Side-chain replacements in a minibinder for a Pseudomonas AraC family protein

The starting design is a helical minibinder of 67 residues, modelled against an AraC family ligand binding domain-containing protein from Pseudomonas.

Target: MTDSQSNSAANIIDSDERDGGVSRHEESLKLRIFFDSADWAVEHPTHGHSIEYCEPQMIAPHHHQEGTLIYADMGAVVIATEDQRWAIAPGRALWICPGIRHWTRTLHHVRIRSVLIDRALDDFLPSTCRYISVSPLLSEPIKATSVNSKSGQVNARDRALAALLIHEINIAR

Starting design: MSAEKLASYAPVAIALYELLSERFGGDPEKTREEFTPVFRLVLRMDGEEATDEEMEEVIEAVERALQ

The predicted pose of the binder on its target:
């Protein structure tokens, strides 16, 4: 039975005006057709903040709905909840579960990078507060998310960074 | 998932692959190894899943597009 196997060729023909000397296949055509992504289930998966303190600070207790990854890429920070305390410094971050009230004390000159993760993604994240070892695969997404704040549409790169960040949180020791 | 829905993730797949490839110095084996679970997470964050065959198709398409 001869079916429309030339459908693949027809798809290639549909994109032939893009033939710049590089062989293109149906996969490349599919990739180019979907430049405007459909609605995402989570419009803003992450929000980031960076702040630098030149002097020791006591940051008042607070909580928020988003789970938070807190990292100090310079200096040292003590974070406390009702039940526990953690010390973080370069190489080690803290995951704080959604809604957990916490206090922060900085020691000397510090730079804190925080990433807040939308509550819709809670099922993909640790269910307890814990230390997260920070490798380059985690530290770069943290920096990218926390330094380059986004006020507009989240693009494909931002979504890739969010997924990479969440994945690395889960596999870190 | 439908081929059209999977294709709609192409920009994210390309961005993710490039991020990982740069980090691994262009090593395709290490890049593919890390790409797979992270891209599955991208899909699961939207309530989607991909078969192993679909994942292979995505990886091959992305690698061809970046040549």
């Amino acid at each position: 039975m001869t079916d429309s196997q030339s459908n693949s060729a027809a798809n290639i023909i549909d994109s032939d005006e893009r033939d710049g000397g590089v062989s293109r296949h149906e996969e490349s055509l599919k990739l180019r057709i979907f430049f405007d992504s459909a609605d995402w289930a989570v419009e803003h998966p992450t929000h980031g903040h960076s702040i630098e303190y030149c002097e020791p600070q006591m940051i008042a207790p607070h909580h928020h709905q988003e789970g938070t990854l807190i990292y100090a890429d310079m200096g040292a920070v003590v974070i406390a909840t009702e039940d526990q305390r953690w010390a973080i410094a370069p190489g080690r971050a803290l995951w704080i579960c959604p809604g957990i009230r916490h206090w922060t004390r900085t020691l000397h000159h510090v730079r804190i990078r925080s990433v807040l993760i939308d509550r819709a993604l809670d099922d993909f994240l640790p269910s307890t507060c814990r230390y997260i070892s920070v490798s380059p695969l985690l530290s770069e997404p943290i920096k990218a998310t926390s330094v380059n704040s986004k006020s507009g549409q989240v693009n494909a790169r931002d979504r890739a960074l969010a997924a990479l960040l969440i994945h690395e949180i889960n596999i870190a020791r | 998932m439908s081929a059209e829905k999977l294709a709609s993730y192409a920009p994210v797949a390309i961005a993710l692959y490039e991020l990982l490839s740069e980090r691994f110095g262009g090593d395709p084996e290490k890049t593919r190894e890390e790409f797979t679970p992270v891209f599955r997470l991208v899909l699961r964050m939207d309530g989607e899943e991909a078969t192993d065959e679909e994942m292979e198709e995505v990886i091959e398409a992305v690698e061809r597009a970046l040549q």

The binder's first two helices lie against a largely hydrophobic target surface, which includes the helix carrying Ala160, Ala163, Leu164 and His167, along with Trp40, Phe124 and Leu137. All structures and binding changes here come from computer prediction, not measurement. Each variant is compared with its parent, the best design so far, and replacements are always in the binder.

1. Problem: Val12 sits in the first helix against the target's Trp40, Ala156 and Ala160. What does Val12→Ile do? Solution: Predicted binding is weaker, and the parent stays. The variant cannot be placed reliably, perhaps because there is little room for an extra carbon.

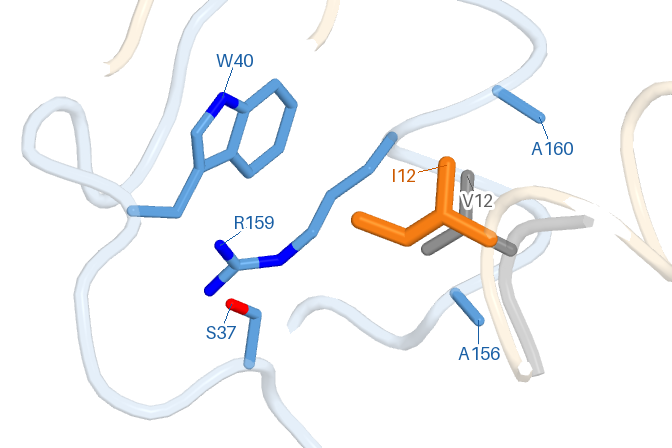
Val12→Ile near target Trp40, Ala156 and Ala160, with the old side chain gray, the new one orange and target residues blue. Here and below, any dashes link polar atoms that lie close in one sampled model; only those that persist from model to model count as bonds in the text.

2. Problem: Leu41, in the second helix, contacts target Phe124, Ala163, Ile166 and His167. How does Leu41→Glu fare? Solution: It is predicted to be very damaging. No dependable arrangement emerges, probably because a charged group is costly to bury among mostly nonpolar neighbors.

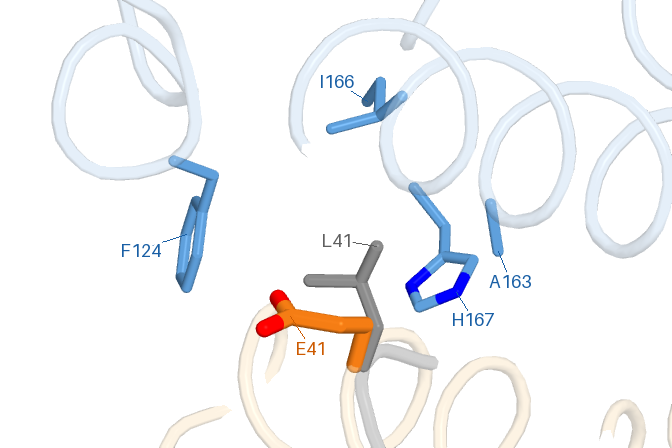
Leu41→Glu, overlaid on the parent's pose, with target Phe124, Ala163, Ile166 and His167.

3. Problem: Glu34 rests on target Leu137, near the similarly charged Glu168. What follows from Glu34→Asp? Solution: It is predicted to be tolerated, without a gain, so Glu34 stays. The binder moves and the shorter acid only grazes Leu137, suggesting that close packing here matters little.

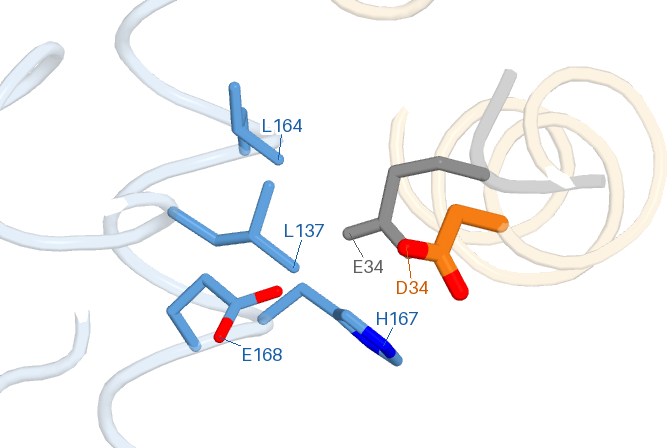
Glu34→Asp with target Leu137, Leu164, His167 and Glu168.

4. Problem: Val38 meets target Ala163, Leu164 and His167. What is the effect of Val38→Ile? Solution: The variant comes out behind in the prediction. Isoleucine keeps those partners and binder Arg23 reaches target Glu140, but Tyr9 loses target Trp40 and Leu20 loses target Leu164. The added bulk may disturb neighboring packing.

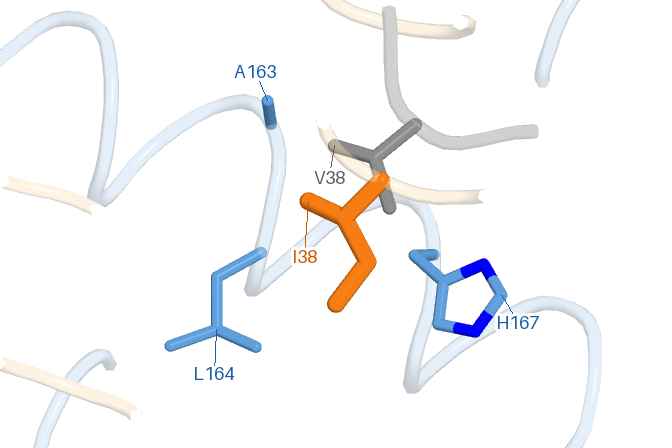
Val38→Ile with target Ala163, Leu164 and His167.

5. Problem: How does Leu41→Val affect the site formed by target Phe124, Ala163, Ile166 and His167? Solution: The predicted effect is negative. Valine retains only Ala163 and Ile166, and as the binder resettles, its Tyr9 leaves target Trp40 and its Met45 leaves Ile166. Hydrophobicity without leucine's reach seems insufficient.

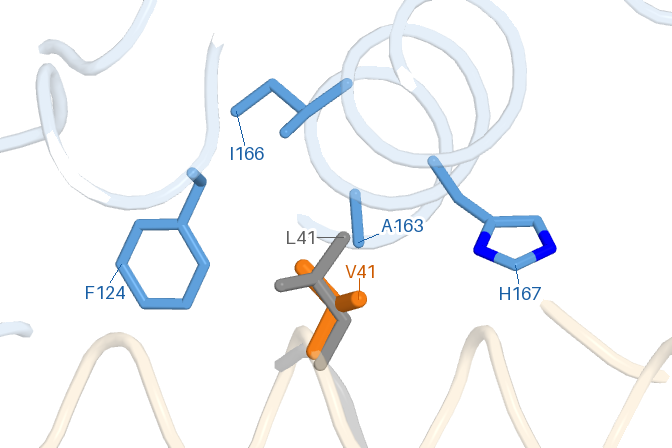
Leu41→Val with target Phe124, Ala163, Ile166 and His167.

6. Problem: Pro37, in the second helix, lies against target His167. What happens with Pro37→Ala? Solution: It is expected to hurt greatly, and the binder's placement becomes uncertain. Proline's ring may supply both a surface for the histidine and a useful backbone constraint.

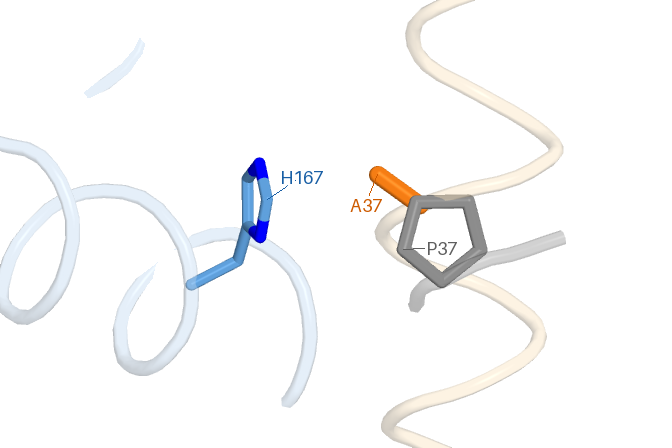
Pro37→Ala beside target His167.

7. Problem: Glu48 is a loop residue with no lasting target contact. What does Glu48→Leu bring? Solution: Predicted binding is stronger, and this variant becomes the parent. Leucine finds no steady partner either, while the binder repositions and its Asp46 stops packing against target Trp40. The contacts do not explain the gain.

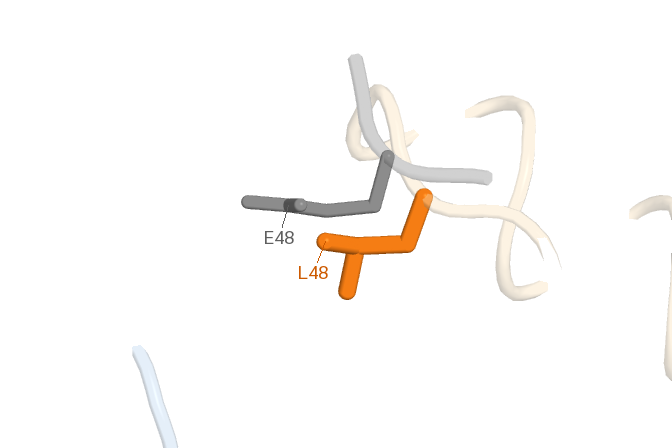
Glu48→Leu, with no target residue near enough to draw.

8. Problem: Met45, in the second helix, touches target Leu121, Phe124 and Ala163. How does Met45→Ala fare? Solution: The predicted effect is strongly negative. No reliable binding mode remains, probably because a methyl group leaves this hydrophobic patch unfilled.

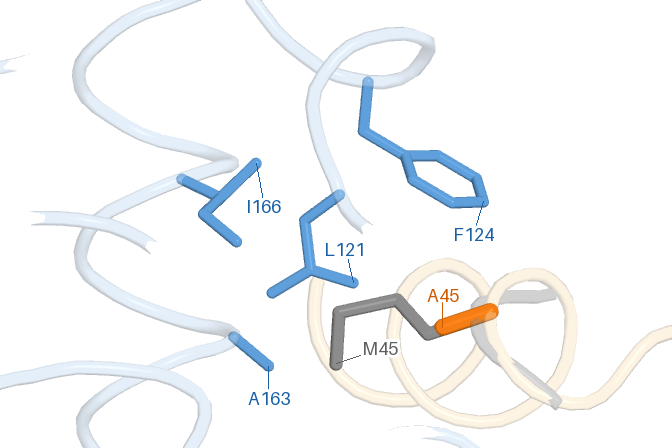
Met45→Ala, overlaid on the parent's pose, with target Leu121, Phe124, Ala163 and Ile166.

9. Problem: Ala61, in the third helix, just brushes target Ile13. What comes of Ala61→Gly? Solution: The variant falls behind in the prediction. The faint contact disappears and the binder moves. Glycine's flexibility may loosen the helix, an indirect cost.

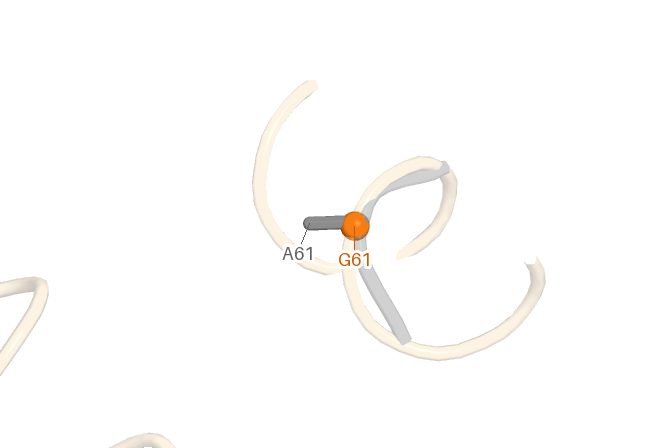
Ala61→Gly, with the parent overlaid on the new pose and no target residue near enough to draw.

10. Problem: Leu19 contacts target Arg157 and Leu161, and Pro37 contacts His167. What do Leu19→Trp and Pro37→Ala do together? Solution: Predicted binding is much weaker, with no trustworthy placement. Pro37→Ala alone was very damaging in an earlier prediction, so tryptophan's own effect cannot be judged.

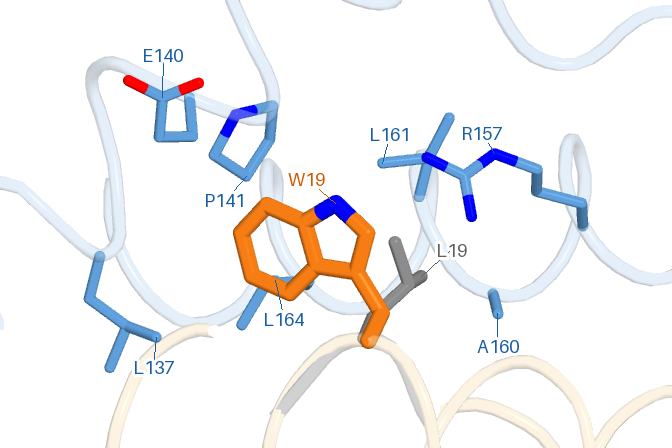
Leu19→Trp, overlaid on the parent's pose, with target residues including Arg157, Ala160 and Leu161.

11. Problem: Pro37 and Leu41 share target His167, and Leu41 also meets Phe124, Ala163 and Ile166. What about Pro37→Glu with Leu41→Ile? Solution: The pair is predicted to be highly damaging and leaves the complex poorly defined. Losing the ring, altering the leucine's branching, or both could be responsible.

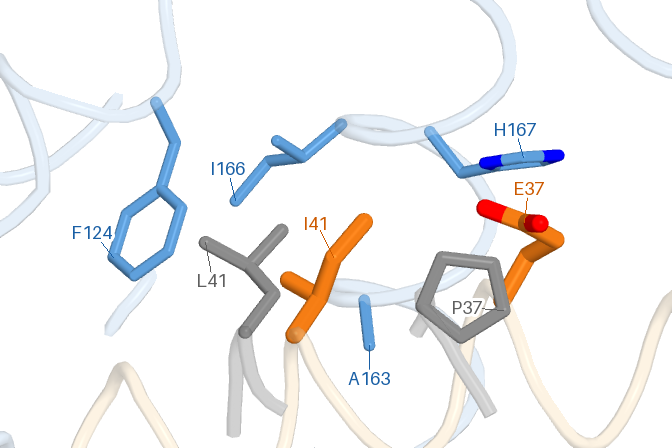
Pro37→Glu and Leu41→Ile with target Phe124, Ala163, Ile166 and His167.

12. Problem: In this parent, Val12 touches target Trp40, Ala156, Arg159 and Ala160. What does Val12→Phe do? Solution: It is expected to hurt badly, and no convincing fit is found. The ring fares worse than isoleucine did, consistent with a tight space against the target helix.

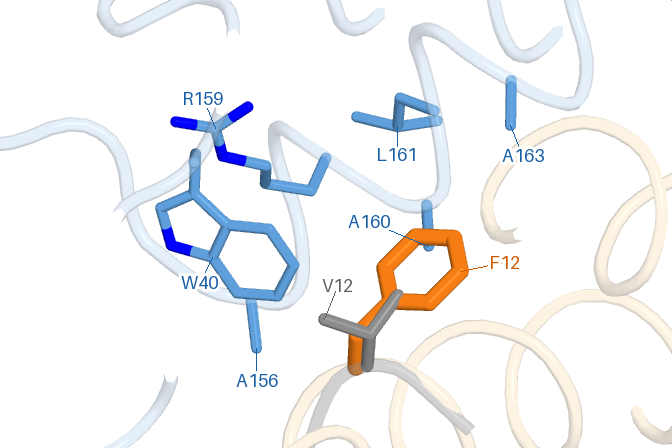
Val12→Phe, overlaid on the parent's pose, with target residues including Trp40, Ala156, Arg159 and Ala160.

13. Problem: Phe24, in the first helix, makes only glancing contact with target Leu137. How does Phe24→Leu fare? Solution: The variant comes out far ahead in the prediction and becomes the parent. Leu24 has no steady target partner, but the binder reseats: its Arg23 trades target Pro136 for Glu140, and its Asp46 regains target Trp40. The smaller side chain may let the helices settle more favorably.

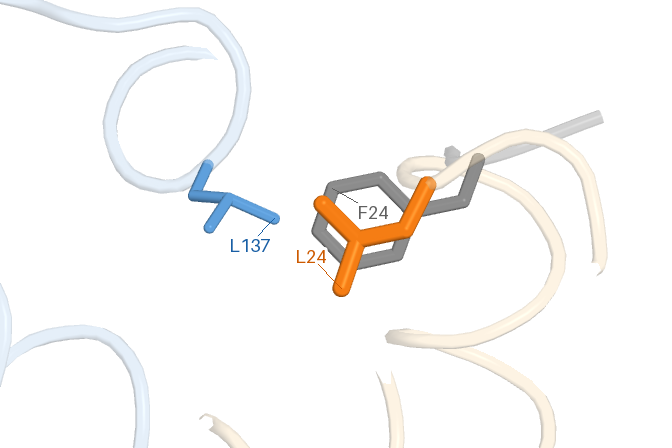
Phe24→Leu near target Leu137.

14. Problem: Met45 contacts target Leu121, Phe124 and Ala163, while Asp46 leans on Trp40 and hydrogen-bonds to the backbone of target Ala41. What follows from Met45→Ile with Asp46→Ala? Solution: The pair is predicted to be advantageous, and both are carried forward. Ile45 meets Trp40, Leu121 and Phe124, while Ala46 only skims target Asp39 and Trp40. As the binder adjusts, its Tyr9 leaves Trp40, but its Val42 gains packing and a backbone hydrogen bond there. Closer nonpolar packing may help, though neither replacement can be credited alone.

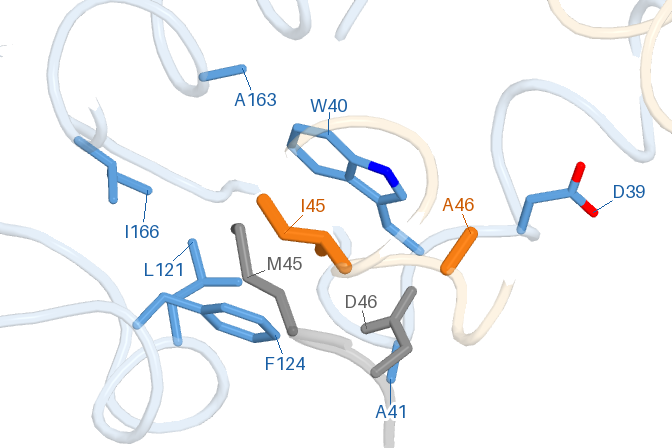
Met45→Ile and Asp46→Ala with target residues including Asp39, Trp40, Leu121 and Phe124.

15. Problem: Glu34 still touches target Leu137 near the acidic Glu168. What does the charge reversal Glu34→Lys do? Solution: Predicted binding is far weaker. Lysine keeps Leu137 and forms a salt bridge with Glu168, but the binder moves, Ala15 loses target Arg157, and Val42 loses its hydrogen bond to target Trp40. The local attraction apparently fails to offset a poorer overall fit.

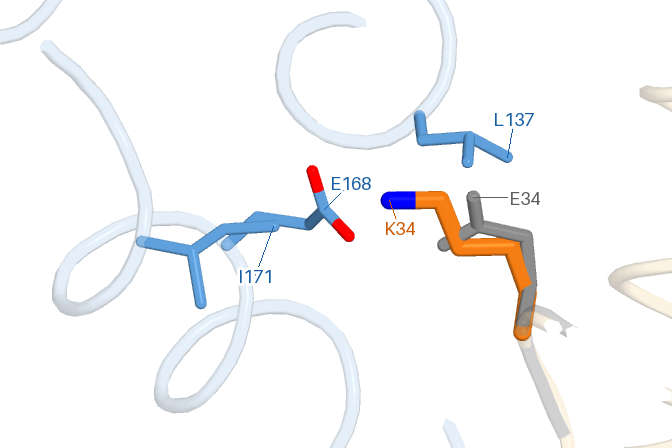
Glu34→Lys with target Leu137, Glu168 and Ile171, the parent overlaid on the new pose.

16. Problem: Ile45 nestles among target Trp40, Leu121 and Phe124. What is the effect of Ile45→Glu? Solution: The predicted effect is sharply negative, and the binder has no well-defined position. A carboxylate probably suits this greasy patch poorly.

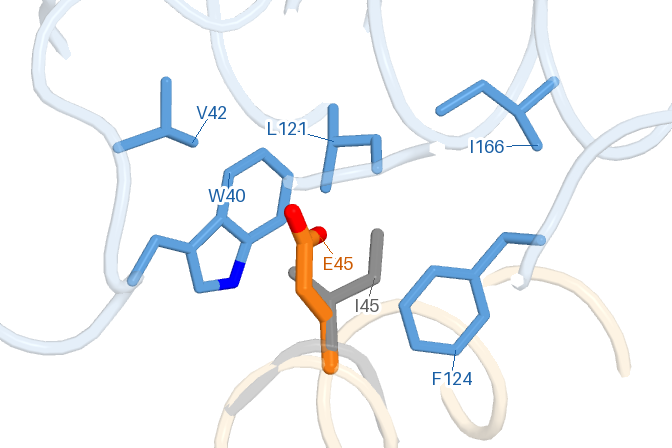
Ile45→Glu, overlaid on the parent's pose, with target residues including Trp40, Leu121 and Phe124.

The best design overall is variant 14, which carries Phe24→Leu, Met45→Ile, Asp46→Ala and Glu48→Leu. It comes out far ahead of the start in the prediction, with a confidently modelled interface.

Final design: MSAEKLASYAPVAIALYELLSERLGGDPEKTREEFTPVFRLVLRIAGLEATDEEMEEVIEAVERALQ

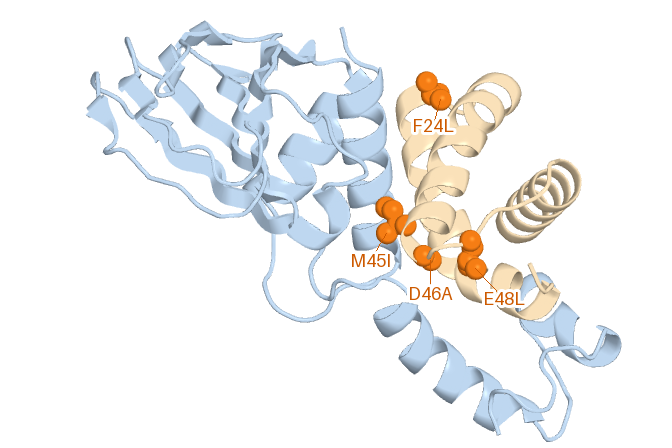
The final complex, with the target pale blue, the binder pale orange and side chains that differ from the start as orange spheres.

For this target, the predictions favor a closely fitted hydrophobic face. On the binder's second helix, that means Pro37 against target His167, a compact Val38 against Ala163 and Leu164, leucine at 41 reaching Phe124 and Ile166, and a substantial nonpolar residue at 45 beside Leu121 and Phe124. Binder Val42 adds packing and a backbone hydrogen bond at target Trp40.

On the first helix, they favor a small Val12 against target Ala156 and Ala160, and leucine over phenylalanine at 24. Binder Leu16, Leu19 and Leu20 extend the nonpolar face. At its edges, Lys5 and Tyr9 engage target Asp39 and Arg23 pairs with target Glu140, though no variant tests these polar links directly.

The predictions argue against extra bulk at binder positions 12 and 38, acids or shortened side chains at 41 and 45, removing Pro37, and glycine at 61. At 34 they prefer an acid to lysine despite the nearby target Glu168, so a tempting salt bridge should be judged by its modelled effect on the whole interface.